The target was GDP-mannose pyrophosphatase from Henriciella.

Target sequence: MSKAGPGSRVKIIGQTILSDDWATLTKYAFDYQRRDGQWERQDREVYHRGDSVAVLPFDPNRNTVLLLRQFRLAAALNEDGGAMIEACAGAVEDESLDVTVHREALEELGYRLNKVTRAFMAYSTPGSMTERIYCYTAHYTPTDKVENGGGRADEGEDIEVLEMPLDEAYAMVASGTIMDAKTILLLQHLKLSLG

Starting minibinder sequence: RRKYEYEDIEVTVENAKLREDGTTAKRPPIDVAEDGQSIDSSDVSPKTSIAKGDVVLLRRAGKYRAAEVLDVDAAARTLTVRFRVD

Computed backbone of the complex, before any changes:
Amino acid sequence: MSKAGPGSRVKIIGQTILSDDWATLTKYAFDYQRRDGQWERQDREVYHRGDSVAVLPFDPNRNTVLLLRQFRLAAALNEDGGAMIEACAGAVEDESLDVTVHREALEELGYRLNKVTRAFMAYSTPGSMTERIYCYTAHYTPTDKVENGGGRADEGEDIEVLEMPLDEAYAMVASGTIMDAKTILLLQHLKLSLG
Amino acid sequence: RRKYEYEDIEVTVENAKLREDGTTAKRPPIDVAEDGQSIDSSDVSPKTSIAKGDVVLLRRAGKYRAAEVLDVDAAARTLTVRFRVD
Repeated sequence: MSKAGPGSRVKIIGQTILSDDWATLTKYAFDYQRRDGQWERQDREVYHRGDSVAVLPFDPNRNTVLLLRQFRLAAALNEDGGAMIEACAGAVEDESLDVTVHREALEELGYRLNKVTRAFMAYSTPGSMTERIYCYTAHYTPTDKVENGGGRADEGEDIEVLEMPLDEAYAMVASGTIMDAKTILLLQHLKLSLG
Repeated sequence: RRKYEYEDIEVTVENAKLREDGTTAKRPPIDVAEDGQSIDSSDVSPKTSIAKGDVVLLRRAGKYRAAEVLDVDAAARTLTVRFRVD
């Protein structure tokens, strides 16, 4: 079943599910109209893993942020150590974006959050994934830690909660210690909003 | 992908302003909910506004859970909230 995309420059001709395990990998055949007006057949593999939220909590009194460290097989396969420093994030399921942000912060960080604010949305990898990451900032204080964090072991999560000065985290972007895209975007966003 | 189960419960709210129309001037701060299906009045104030679509923190079985307000009954002073089951 084909459906023309925005601007009528795409006609889906067919699709084949290549994998349907953790998420669905589908190969689409489609006709694409080039900028010169010529139509061409293209194939594209698209991973349908759903949308995500990410949140960077900030303590404006201590100038600290909450991050986490967790293993990422994809980074390990590229020999980048596998342990990634990231903003708290999680998949959006049958809950609102706001509920998802608060639930992930409780599970991964152990914090209740204040002033949860939508900052921007970004596609994570639009060349191959449908994922949109809805990025948030928030505030926290030391007394907002109400659980231990660390993620859900029954979902394979093994998360180390990191609290550090914003300027230290920001310097890690430049040094390459922080290399996760959504985390870099949020750290830069917060830095710009303060300066 | 793992599928999750959700539970809907009704909780009583003593002191917060309840708005049935689902409209707020801005999203309120998250209020700490008491364990066992009620929001303790000590966790909310008369100035706190709770409406459909808001997030509340429900304290249940010693743990905090994020819950979505699905419905507000201002006359009964109750909320119907949905949270994900562990």

Structures and outcomes alike were computed, so a prediction, not an experiment, settled each comparison.

## Variant 1: position 57

The first variant put tyrosine in place of the binder's Leu57, a strand residue resting against target Arg112. The complex was predicted to form more readily, and this became the best design so far. Tyr57 kept that contact, packed against target His102 and Leu106, and hydrogen-bonded to His102 and the Leu113 backbone. A broad ring tipped with a hydroxyl probably suited this partly polar patch.

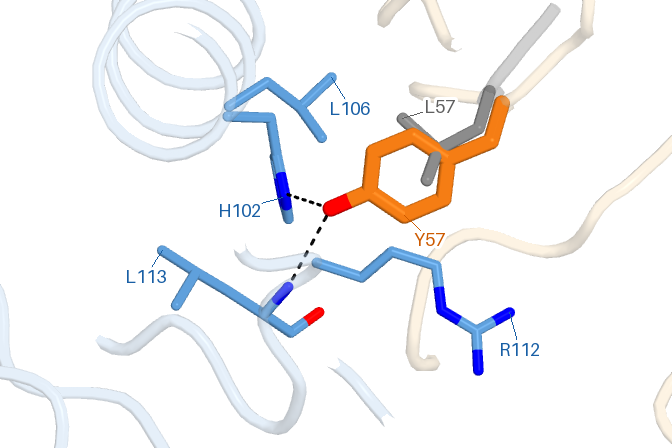
Tyrosine (orange) in place of Leu57 (gray), with target His102, Leu106, Arg112 and Leu113 (blue). Only one of the repeated predictions is pictured each time, with dashes for its possible hydrogen bonds; the text follows the consensus of the predictions, so the two can differ.

## Variant 2: positions 2 and 84

Isoleucine went in place of Arg2 and asparagine in place of Arg84. Both arginines had formed salt bridges, Arg2 with target Asp154 and Arg84 with target Glu107 and Glu155. Binding was expected to fall far below that of the best design so far. The binder could not be placed reliably, perhaps because it had lost charges that complemented those acids.

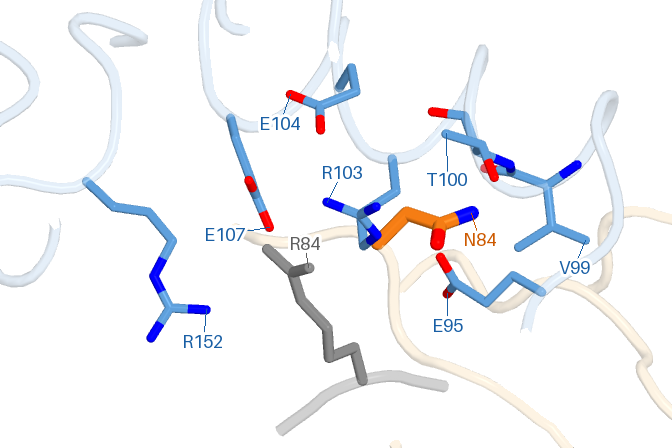
Asparagine in place of Arg84, overlaid on the earlier pose near target Arg103, Glu107 and Arg152.

## Variant 3: positions 4, 28 and 57

This variant had lysine in place of Tyr4, threonine in place of Pro28 and glutamine in place of Tyr57. The old residues had touched, respectively, the target's Glu93 and Glu155, its Asn114, and its His102 patch. Together the substitutions made for a far worse predicted binder, with no dependable pose. Losing the Tyr57 ring was a plausible cause, though it was not isolated.

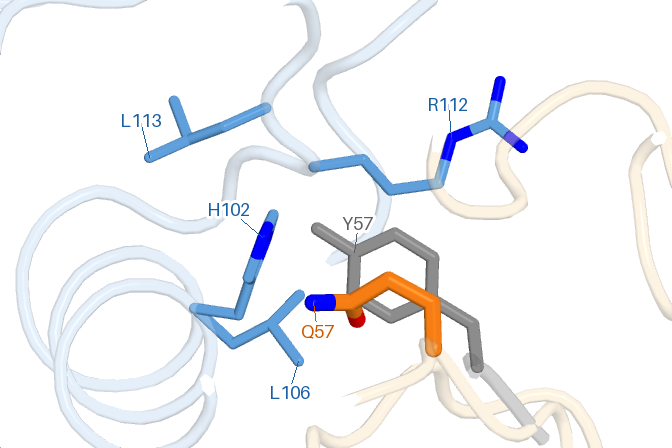
Glutamine in place of Tyr57, overlaid on the earlier pose near target His102, Leu106 and Arg112.

## Variant 4: positions 4 and 64

Arginine went in place of Tyr4, beside target Glu93 and Glu155, and leucine in place of Tyr64, which had lain against target Leu106, Arg112 and Val146. The complex was predicted to form about as readily, and neither substitution was kept. Arg4 formed salt bridges with both glutamates, while Leu64 only grazed its neighbours and binder Arg59 neared the like-charged target Arg112. Gains and losses may have cancelled.

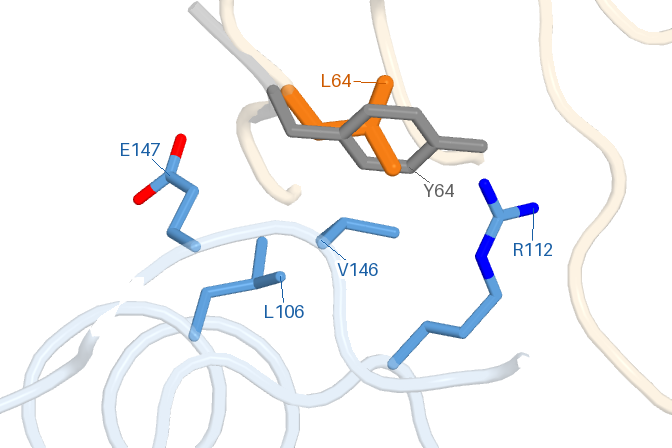
Leucine in place of Tyr64, with target Leu106, Arg112, Val146 and Glu147.

## Variant 5: position 55

Isoleucine was tried in place of Val55, which sat against Asp98, Val99 and His102 on a target helix. Binding was expected to stay roughly level, so valine remained. Isoleucine met the same residues, suggesting that its extra carbon added little.

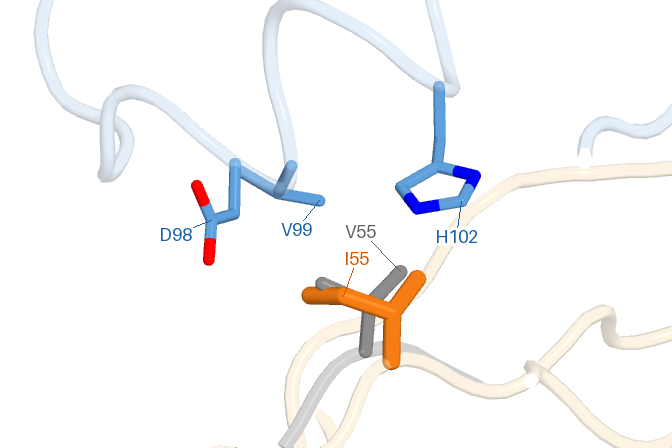
Isoleucine in place of Val55, with target Asp98, Val99 and His102.

## Variant 6: position 55 again

At the same helix contact, lysine in place of Val55 made for a much worse binder in the prediction. No trustworthy pose emerged. Despite the nearby target Asp98, a long, charged side chain probably fitted poorly where compact, nonpolar ones had packed.

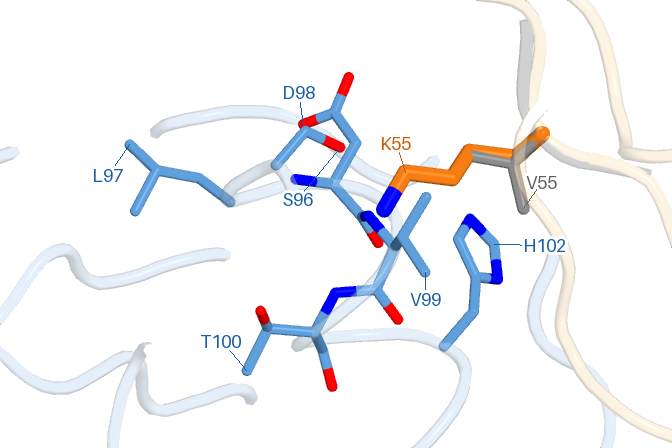
Lysine in place of Val55, overlaid on the earlier pose near target Asp98, Val99 and His102.

## Variant 7: position 28

With phenylalanine in place of Pro28, a loop residue touching target Asn114, the modelled complex formed about as readily, and proline stayed. Phe28 found no lasting partner, while binder Tyr6 gained a hydrogen bond to the backbone of target Asp94. The proline's contact seemed dispensable.

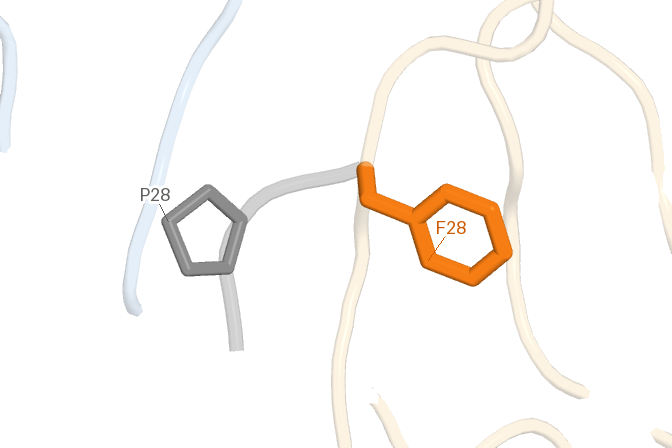
Phenylalanine in place of Pro28, with the old binder overlaid on the new pose.

## Variant 8: positions 65 and 66

Lysine went in place of Arg65, which had brushed target Leu106, and glycine in place of Ala66, which had nestled against target His102 and Arg103. Binding was expected to decrease relative to the best design so far. Lys65 kept the faint contact, but Gly66 only skimmed target Val99 and Leu106. Removing the methyl group may have cost packing and loosened the strand, although lysine could have contributed.

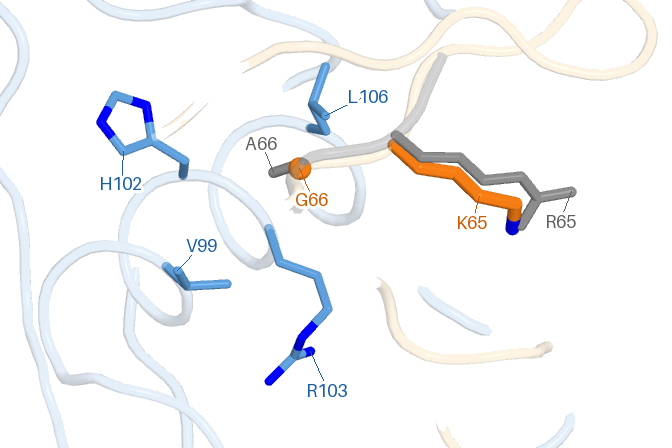
Lysine in place of Arg65 and glycine in place of Ala66, with target Val99, His102, Arg103 and Leu106.

## Variant 9: position 68

Phenylalanine in place of Glu68, which leaned on target Val99, made for an essentially unchanged predicted binder and was not kept. The ring also met Val99, apparently offering no advantage over the carbon stem of glutamate.

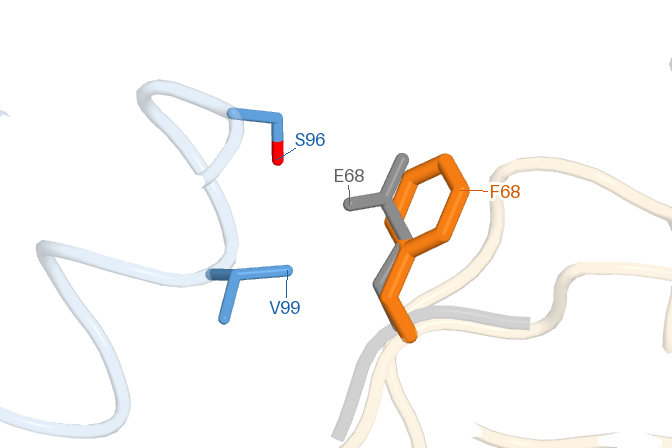
Phenylalanine in place of Glu68, with target Ser96 and Val99.

## Variant 10: positions 1, 55 and 68

Next came lysine in place of Arg1, alanine in place of Val55 and leucine in place of Glu68. Arg1 had hydrogen-bonded to the backbone of target Trp22, and the others had both touched target Val99. The complex was predicted to form far less readily, and its geometry was uncertain. Alanine may have been too small to pack against the helix, but the three effects could not be separated.

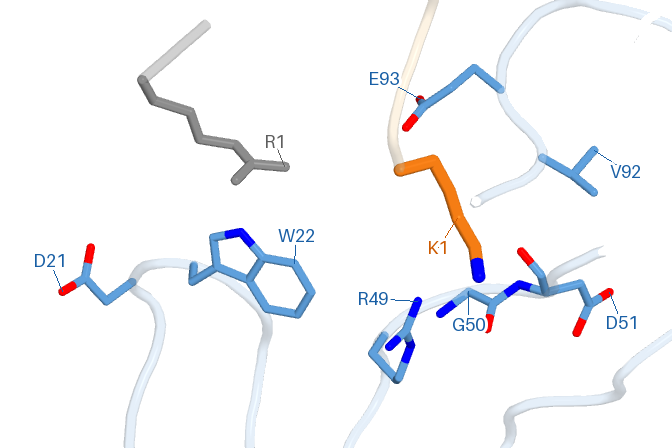
Lysine in place of Arg1, overlaid on the earlier pose near target Trp22, Arg49 and Glu93.

## Variant 11: positions 57 and 86

Glutamine in place of Tyr57, at the target's His102 patch, was paired with threonine in place of Asp86, which had grazed target Arg152. Binding was expected to decrease sharply, and no reliable contacts could be assigned. Both variants carrying Gln57 had now fared badly, which pointed to the lost tyrosine without proving it responsible.

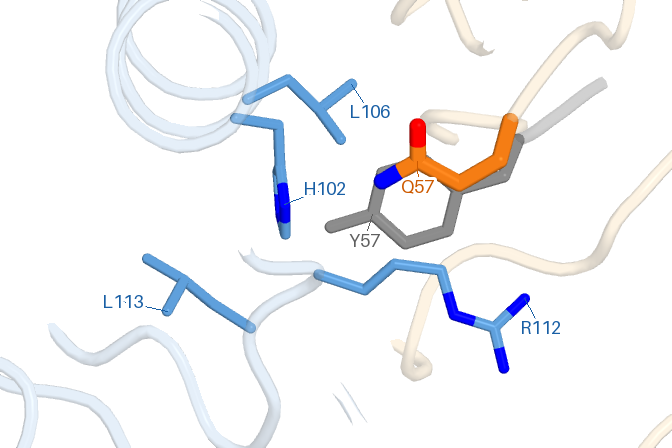
Glutamine in place of Tyr57, with target His102, Leu106, Arg112 and Leu113.

## Variant 12: positions 64 and 66

Lysine went in place of Tyr64, a neighbour of target Leu106, Arg112 and Val146, and serine in place of Ala66, a neighbour of target His102 and Arg103. The pair made for a far worse predicted binder, without a convincing pose. Added charge and polarity probably suited these packing sites poorly.

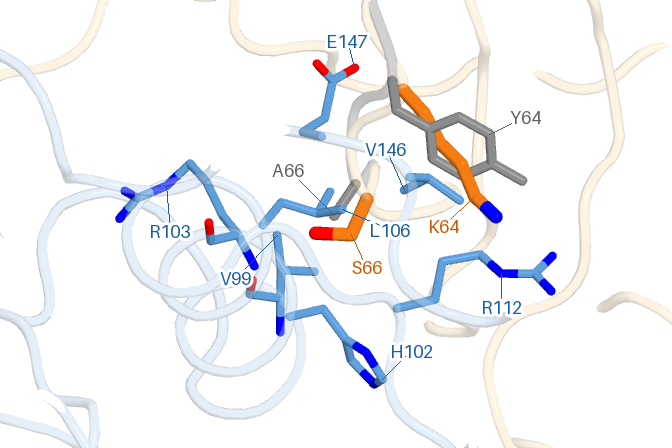
Lysine in place of Tyr64 and serine in place of Ala66, overlaid on the earlier pose near target His102, Leu106 and Val146.

## Variant 13: positions 65 and 86

This variant carried tyrosine in place of Arg65 and asparagine in place of Asp86, residues in light contact with target Leu106 and Arg152, respectively. The complex was predicted to form more readily, and both substitutions were carried forward. Tyr65 still only brushed Leu106, whereas Asn86 hydrogen-bonded through its backbone to Arg152. That bond may have helped, as may tyrosine's preference for strands.

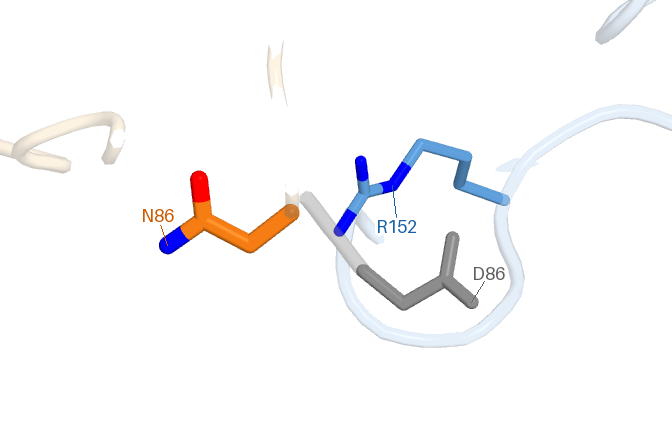
Asparagine in place of Asp86, with target Arg152.

## Variant 14: position 29

Isoleucine went in place of Pro29, which had rested on target His102. Binding was expected to drop steeply relative to the best design so far, and the binder's placement became uncertain. Proline restricts the backbone, so this stretch, as it then stood, may have depended on that stiffness.

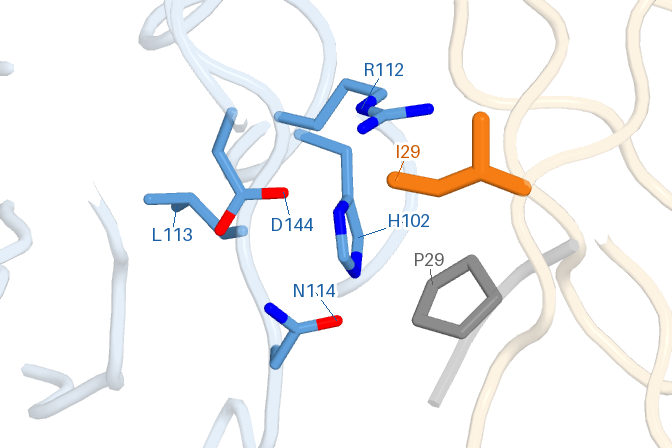
Isoleucine in place of Pro29, overlaid on the earlier pose near target His102, Arg112 and Asn114.

## Variant 15: positions 8, 27 and 29

Isoleucine in place of Pro29 returned, alongside valine in place of Asp8 and proline in place of Arg27. Of the old residues, only Pro29 had steadily touched the target. The combination made for a better predicted binder, and all three were kept.

Pro27 took over the contact with target His102, Ile29 lay against target Arg112, and Val8 had no steady partner. Binder Ala25 and Arg82 gained hydrogen bonds to the backbones of target Lys115 and Asp94, respectively, although target Arg112 lost its salt bridge to binder Asp31 and now lay near the like-charged binder Lys26. The new proline plausibly stood in for the old one, though a role for Val8 could not be excluded.

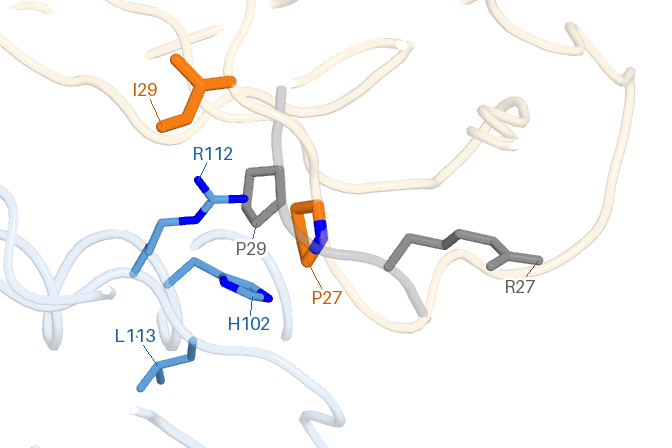
Proline in place of Arg27 and isoleucine in place of Pro29, with the old binder overlaid on the new pose near target His102, Arg112 and Leu113.

## Variant 16: position 68 again

With methionine in place of Glu68, next to target Val99, the complex was computed to form about as readily, so glutamate stayed. Methionine made the same contact, again suggesting a tolerant position.

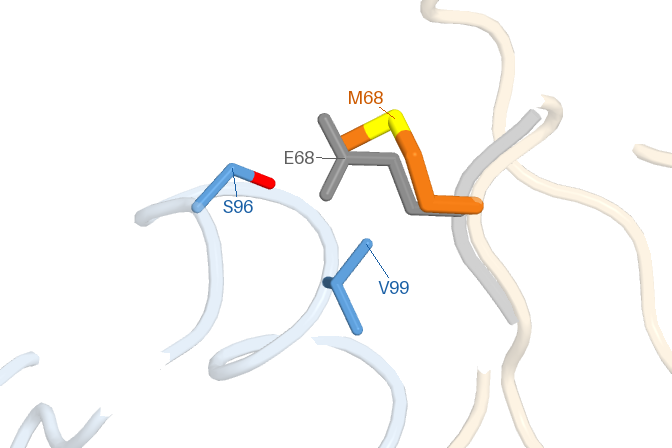
Methionine in place of Glu68, with target Ser96 and Val99.

## Variant 17: position 2

Glutamate went in place of Arg2, which had paired with target Asp154 while lying near target Arg152. Binding was expected to stay about level, and arginine was retained. Glu2 made no persistent contact, so an attraction and a repulsion may have disappeared together. In hindsight, losing Arg84 was the likelier problem in variant 2.

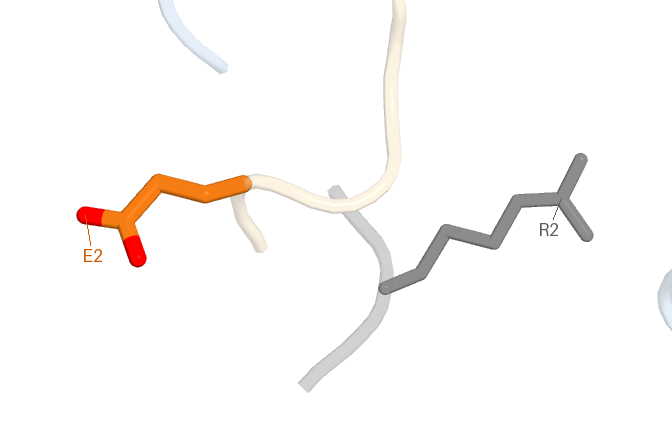
Glutamate in place of Arg2, with the old binder overlaid on the new pose.

## What the predictions favored

The best design overall was variant 15, predicted to bind far better than the start. It carried Val8, Pro27, Ile29, Tyr57, Tyr65 and Asn86.

Final sequence: RRKYEYEVIEVTVENAKLREDGTTAKPPIIDVAEDGQSIDSSDVSPKTSIAKGDVVYLRRAGKYYAAEVLDVDAAARTLTVRFRVN

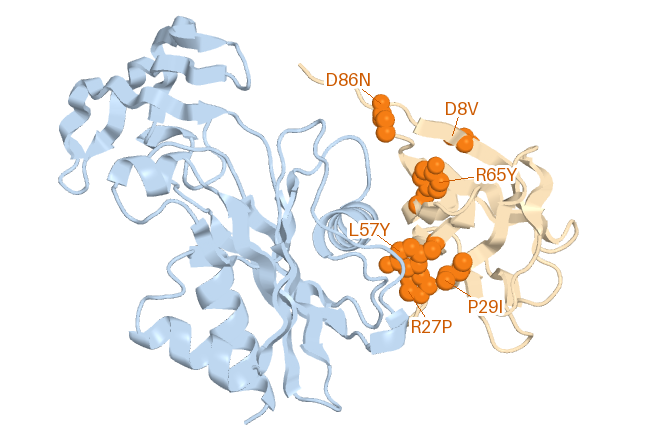
The final complex, with the target pale blue, the binder pale orange and side chains that differ from the start as orange spheres.

The predictions favored close packing on the target's helical surface from Asp98 to Glu107. On the binder, that meant tyrosine at 57 for both packing and hydrogen bonds, valine or isoleucine at 55, and probably alanine at 66 and tyrosine at 64. They also favored a proline against target His102, supplied from position 27 or 29. Around this core, binder Arg84 and Arg82 paired with target Glu107 and Asp94, while binder Tyr4, Tyr6 and Asn86 hydrogen-bonded to target loops. Binder positions 2, 28 and 68 tolerated change without benefit.

The clearest things to avoid were lysine at 55 and isoleucine at 29 on its own. Combined substitutions also argued, less directly, against shrinking Val55, giving up Tyr57 or Arg84, placing lysine at 64, or placing glycine or serine at 66.